Side-chain replacements in a nanobody designed against a YlxR domain-containing protein

The target is a YlxR domain-containing protein from Bacillota: MRKIPQRTCIVCGEKIDKKNLIRVVKNKEGEVFYDPTGKANGRGAYLCGSDECTEAILKKNALNRAFKMEIDEAVKLKIMDDVKNAKK

The starting nanobody, numbered sequentially along its chain, is: EVQLVESGGGLVKPGGSLRLSCAASGFTVDDNWLAWFRQAPGKEREFVSKIFFLDRKEYADSVKGRFTISRDNAKNSLYLQMNSLRAEDTAVYYCARIFLVGGEDEFIWGQGTLVTVSS

Folding the sequences together gives this model.
């Protein structure tokens, strides 16, 4: 039986199977967005999907740290909203 | 410039308590994962405790129930409260800032503070 790869949530540090993670991607153009497919080209950052970690997208600098860049508040808000809507 | 400066180490008898402090500069403790590690003489540096965003905390099994990690955003400092100290807790304790880069941890270390637990 093959072990499923795990990723670390950039907010809380929980290790979660990759299939259950929320992926945010930074592409080569420097755009940062929620990737519902898991297949968008770029560098991935992962979240566990809890409400608290989702809210932290806007309230904390977890994405800034993961991608080593400043990220506009409007971009963080859109990502947070996209993640929240995907959980419905 | 990013710096981490530990203090509060010393000599304590078994069963005693110590509180370690780590003053941070060049970054905010609220916006970082932070940790304590320790290194006993002749041994590899080992994990003690880690604090994430939203104050989620992890502890090595050997210190659970005895050590408490915390931070004070107003003082930009990280703390380790160590209770019920044992001889095996003797080590240099290091404060660390953790970056998750490409899924790998990267560390910025403080200079360390020596804790000696001896009768």
């Amino acid at each position: 039986m093959r072990k499923i790869p795990q990723r670390t949530c950039i907010v809380c540090g929980e290790k979660i199977d990759k299939k259950n993670l929320i992926r945010v991607v930074k592409n080569k153009e420097g755009e940062v967005f929620y990737d519902p497919t898991g297949k968008a080209n770029g560098r991935g950052a992962y979240l566990c999907g809890s409400d608290e970690c989702t809210e932290a997208i806007l309230k904390k600098n977890a994405l800034n740290r993961a991608f080593k860049m400043e990220i506009d508040e409007a971009v963080k808000l859109k990502i947070m909203d996209d993640v929240k809507n995907a959980k419905k | 410039e990013v710096q981490l400066v530990e203090s509060g180490g010393g000599l304590v008898k078994p069963g005693g308590s110590l509180r370690l402090s780590c003053a941070a500069s060049g970054f905010t403790v609220d916006d970082n994962w932070l940790a304590w590690f320790r290194q006993a003489p002749g041994k590899e540096r080992e994990f003690v405790s880690k604090i994430f965003f939203l104050d989620r905390k992890e502890y090595a099994d050997s210190v659970k129930g005895r050590f408490t990690i915390s931070r004070d955003n107003a003082k930009n400092s990280l703390y380790l409260q160590m209770n019920s100290l044992r001889a095996e807790d003797t080590a240099v304790y290091y404060c660390a800032r953790i970056f998750l880069v490409g899924g790998e941890d990267e560390f910025i270390w403080g200079q360390g503070t020596l804790v000696t637990v001896s009768s």

All structures and effects described here come from computation, not from experiment.

The first step is D31F, in CDR1, and calculations indicate that it disfavors complex formation relative to the starting design. Neither the aspartate nor the phenylalanine version can be placed reliably on the target, so contacts cannot explain the difference. The starting sequence remains the working design.

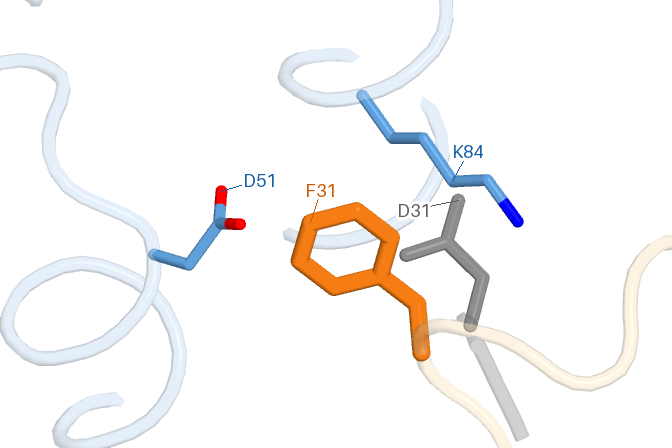
D31F near target Asp51 and Lys84, with the old binder laid onto the new pose, the old side chain gray, the new one orange and target residues blue. Here and below, any dashes link polar atoms that lie close in one sampled model; the description keeps to bonds found in a majority of the models.

The V101Y variant, altered in CDR3, is predicted to perform better than the working design. With valine the complex has no well-defined arrangement, whereas Tyr101 hydrogen-bonds to target Arg43 and lies against both it and Lys68. A broad ring plausibly covers these long, basic side chains better than valine can. V101Y is carried forward.

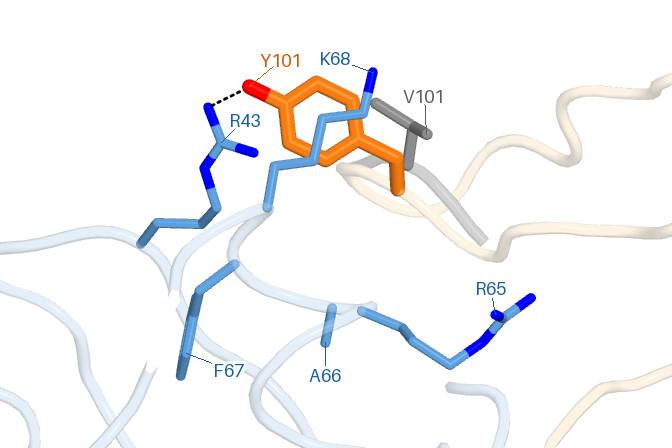
V101Y beside target Arg43, Arg65, Ala66, Phe67 and Lys68.

As a variant of the working design, E58A in CDR2 is expected to be a weaker binder. Glu58 only grazes target Gly13, yet with alanine the nanobody's placement becomes uncertain. So marginal a contact does not account for the loss. Glutamate stays.

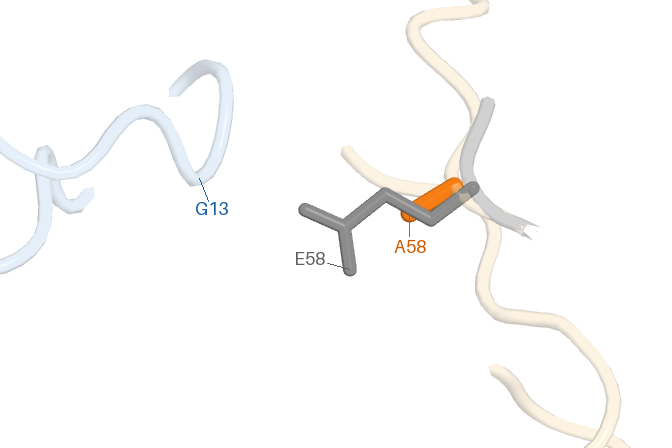
E58A near target Gly13.

F52M, also in CDR2, likely makes the nanobody a looser binder. Phe52 rests on target Cys12 and Gly13, while the methionine variant yields no dependable model of the complex. Glycine leaves the target's backbone accessible, and a flat, rigid ring may suit that surface better than a flexible chain. Phe52 is retained.

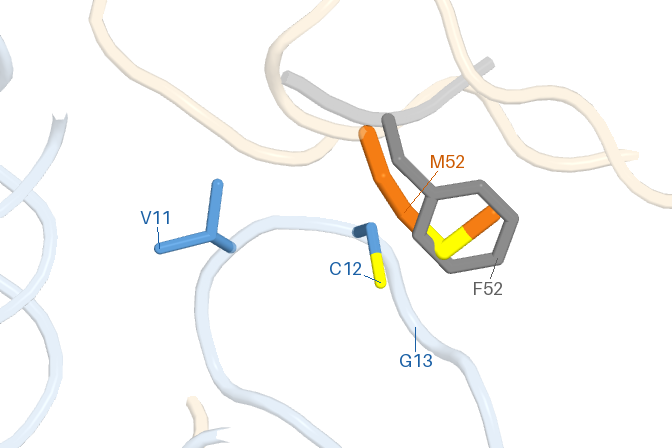
F52M beside target Val11, Cys12 and Gly13.

For F99N, in CDR3, calculations indicate that complex formation is strongly favored. Phe99 simply leans on target Arg65; asparagine keeps that contact and adds a hydrogen bond to the same residue's backbone. The new polar interaction appears to outweigh the packing that the nanobody's Trp33 loses with target Thr8 and Val11. The working design becomes F99N/V101Y.

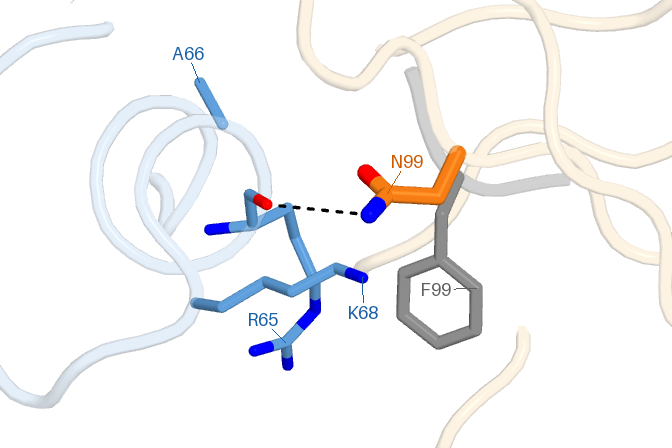
F99N beside target Arg65, Ala66 and Lys68.

The K57T variant is predicted to perform on par with the working design. Neither lysine nor threonine at this CDR2 position makes lasting contact with the target, which probably explains why the change in length and charge matters little. The replacement is not adopted.

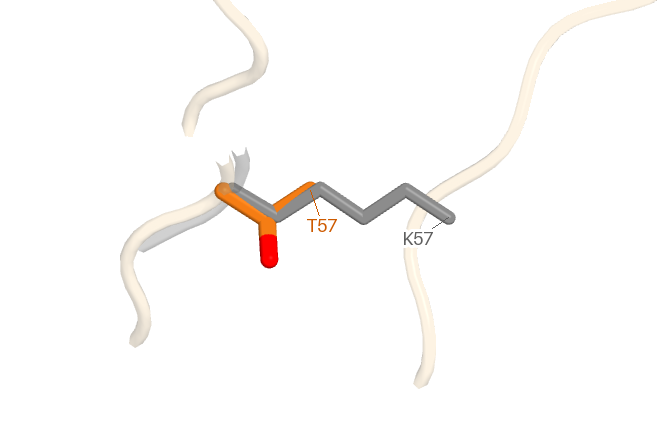
K57T, with no target residue close enough to be drawn.

E106Y, in CDR3, is expected to give a far weaker binder. Glu106 forms a salt bridge with target Lys68, whereas the uncharged tyrosine finds no steady partner. The nanobody's Asn99 also loses its hydrogen bond and packing with target Arg65, suggesting that the ion pair helps position the rest of the loop. Glu106 stays.

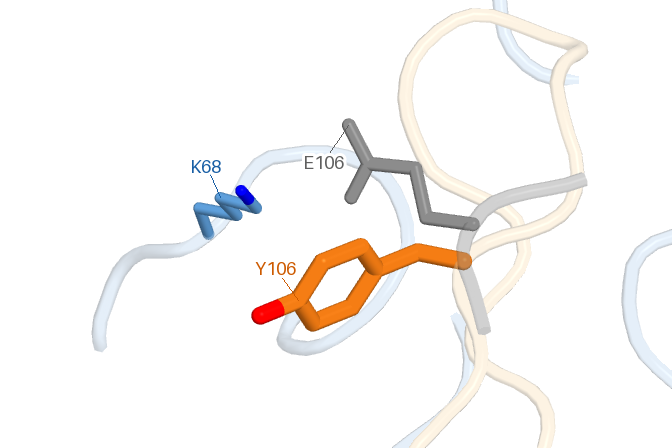
E106Y near target Lys68.

F53L, in CDR2, likely makes the nanobody a tighter binder. Leucine preserves the main-chain hydrogen bond with target Val11 and the packing against Val11 and Lys60, giving up only Ala62. Elsewhere, the nanobody's Trp33 regains its packing with target Val11, and its Tyr101 reaches target Ala66. The smaller side chain may let the other loops settle closer. The working design is now F53L/F99N/V101Y.

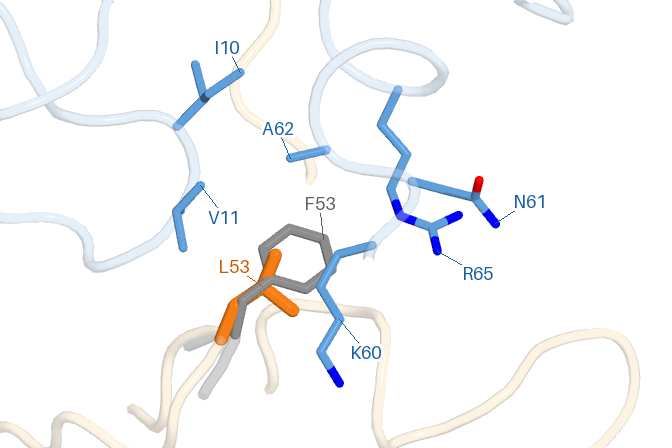
F53L among target Ile10, Val11, Lys60, Asn61, Ala62 and Arg65.

Calculations indicate that N99D disfavors complex formation. Asn99 hydrogen-bonds to the backbone of target Arg65, but the similarly shaped aspartate holds no persistent contact, despite the positive charge nearby. The site may require the amide's hydrogen-bond donor, which a carboxylate lacks. Asparagine is kept.

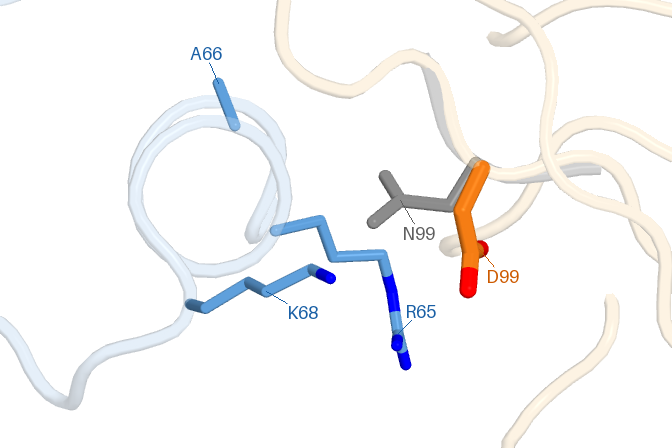
N99D near target Arg65, Ala66 and Lys68.

The G102F variant, in CDR3, is modelled as performing about as well as the working design. Gly102 only brushes target Arg43, while phenylalanine lies against Arg43, Gly44 and Phe67. However, the nanobody's Tyr101 loses its own packing with Arg43, so gain and loss may cancel. Glycine remains.

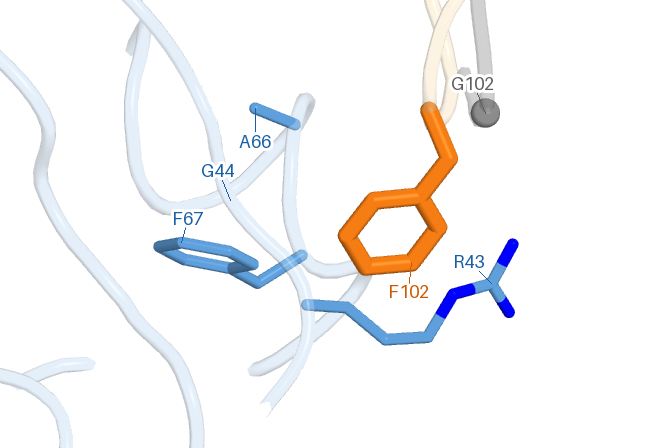
G102F beside target Arg43, Gly44, Ala66 and Phe67.

As a variant of the working design, N32D in CDR1 is predicted to bind more weakly. Asn32 scarcely meets target Arg65, whereas aspartate packs against it and forms a salt bridge, so the contacts do not explain the result. One possibility is that another negative charge is costly beside the nanobody's Asp30 and Asp31. The replacement is set aside.

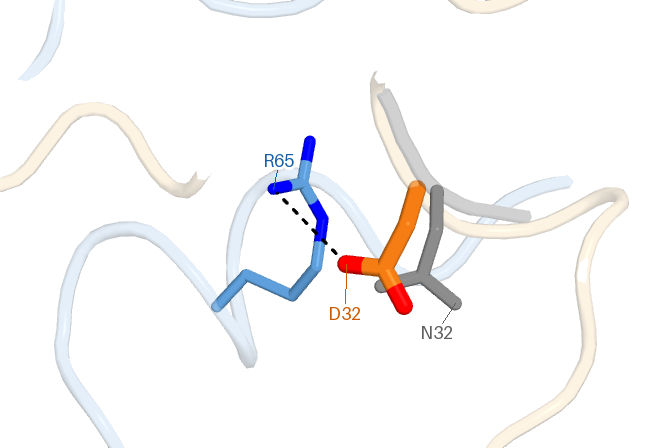
N32D beside target Arg65.

N99I likely loosens binding relative to the working design. The nonpolar isoleucine loses the hydrogen bond to target Arg65 and makes only glancing contact there. The nanobody's Asp31 also loses its hydrogen bonds and packing with target Asn61, so the disturbance seems to spread to CDR1. Asn99 stays.

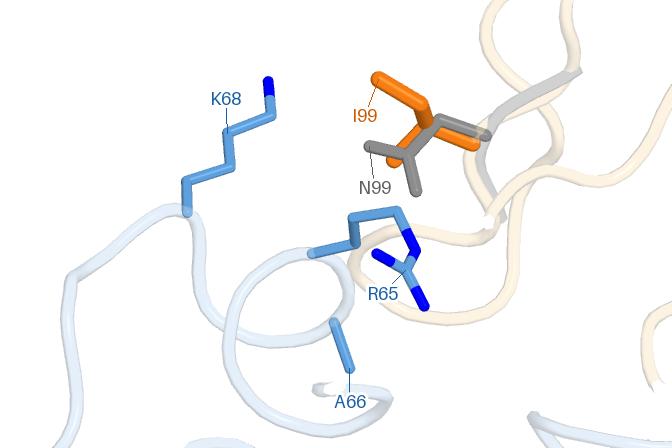
N99I near target Arg65, Ala66 and Lys68.

E106A is calculated to disfavor complex formation strongly. As with tyrosine, the salt bridge to target Lys68 disappears and the nanobody's Asn99 disengages from target Arg65; here its Tyr101 also parts from Lys68. Because a small and a large replacement fare alike, the missing carboxylate is a likelier cause than crowding. Glutamate is retained.

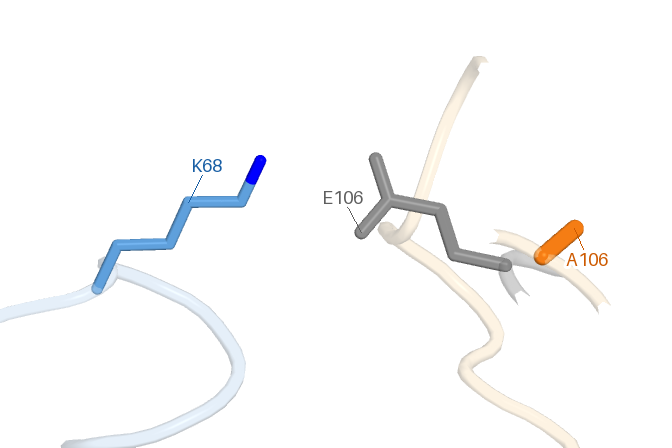
E106A near target Lys68.

The N32Y variant is predicted to perform worse than the working design. Tyrosine contacts target Arg65 more fully than asparagine does, but its CDR1 neighbour Asp31 loses its hydrogen bonds and packing with target Asn61, apparently a poor exchange. As with aspartate, closer contact with Arg65 brings no net benefit, and Asn32 is kept.

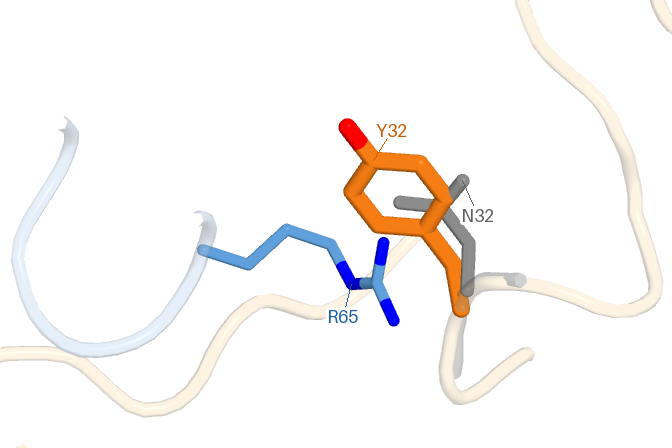
N32Y beside target Arg65.

L53I is expected to give an equally effective binder. Isoleucine reproduces leucine's main-chain hydrogen bond with target Val11 and its packing against Val11 and Lys60. The site seems to accept an aliphatic side chain of this size wherever it branches. Leucine remains in the working design.

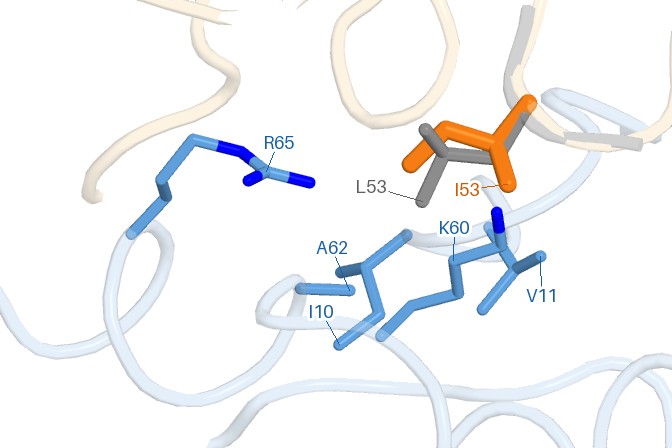
L53I among target Ile10, Val11, Lys60, Ala62 and Arg65.

R56F, in CDR2, likely makes the nanobody a looser binder. Arg56 hydrogen-bonds to the backbone of target Cys12, forms a salt bridge with Glu14 and lies against both; phenylalanine keeps only the packing with Cys12. The nanobody's Leu53 gains contact with target Ala62, but its Trp33 and Leu54 lose packing with target Val11 and Cys53, respectively. The ring probably cannot make up for arginine's polar interactions, and Arg56 stays.

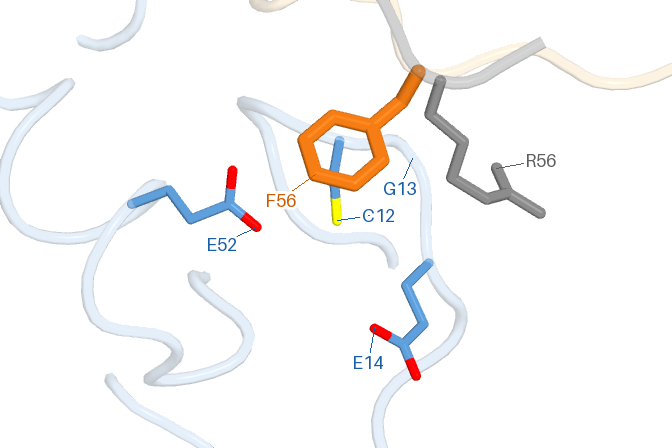
R56F near target Cys12, Gly13, Glu14 and Glu52.

Calculations indicate that Y101F is roughly neutral toward complex formation. In the current working design, Tyr101 rests on target Arg43, Ala66 and Lys68 without its earlier hydrogen bond. Phenylalanine keeps the Arg43 and Lys68 contacts, suggesting that the ring matters more than the hydroxyl. Tyrosine is retained.

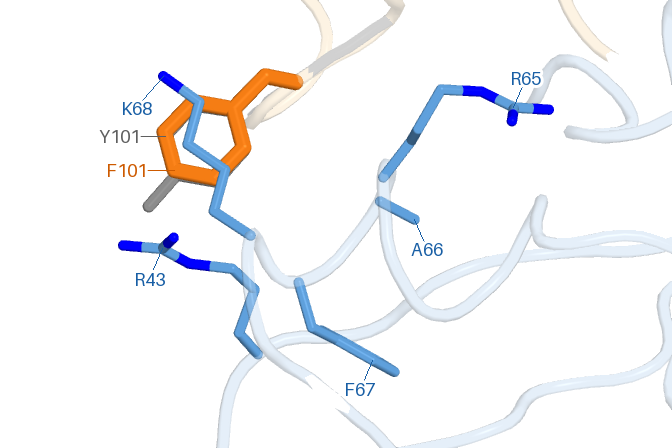
Y101F beside target Arg43, Arg65, Ala66, Phe67 and Lys68.

The N99Y variant is predicted to perform far worse than the working design. Tyrosine lies against target Arg65 and Lys68 but lacks asparagine's hydrogen bond to the Arg65 backbone, and the nanobody's Tyr101 loses contact with target Ala66. As with the original phenylalanine, aromatic packing seems a poor substitute for that bond. Asn99 is kept.

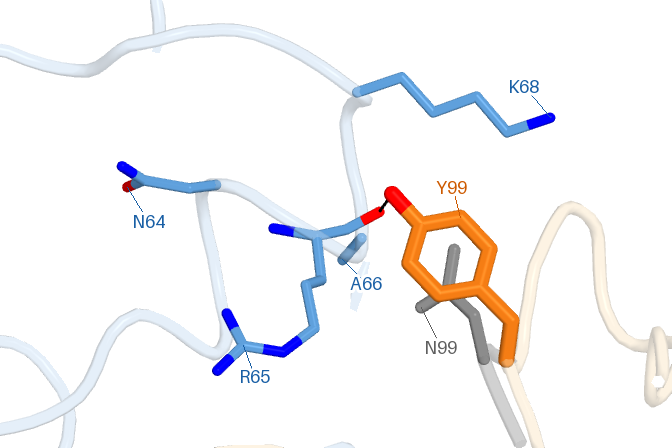
N99Y beside target Asn64, Arg65, Ala66 and Lys68.

The best design of the series, F53L/F99N/V101Y, ranks far above the start and has a confidently predicted interface: EVQLVESGGGLVKPGGSLRLSCAASGFTVDDNWLAWFRQAPGKEREFVSKIFLLDRKEYADSVKGRFTISRDNAKNSLYLQMNSLRAEDTAVYYCARINLYGGEDEFIWGQGTLVTVSS

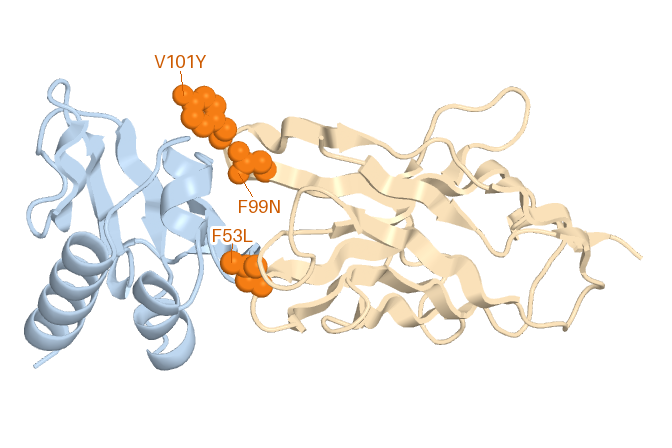
The whole final complex, with the target pale blue, the nanobody pale orange and the side chains that differ from the start as orange spheres.

The predictions favor a binder that meets the target's basic residues with well-placed partners. In CDR3, these are asparagine at 99 for the backbone of target Arg65, an aromatic ring at 101 against Arg43 and Lys68, and glutamate at 106 to pair with Lys68. In CDR1, Asp30 pairs with target Lys60 and Asp31 engages target Asn61 and Arg65, although the evidence for these two is mainly their modelled contacts.

Along the target's stretch from Ile10 to Glu14, the predictions favor phenylalanine at nanobody position 52, leucine or isoleucine at 53, and arginine at 56 for the salt bridge to Glu14. The nanobody's Trp33 and Leu54 also contact this stretch but are not varied.

They disfavor removing the charge at nanobody positions 56, 58 or 106, placing methionine at 52, and putting an aromatic, aliphatic or acidic side chain at 99. Added contact alone is a poor guide: phenylalanine at 102 brings no predicted gain, and aspartate or tyrosine at 32 brings a predicted loss.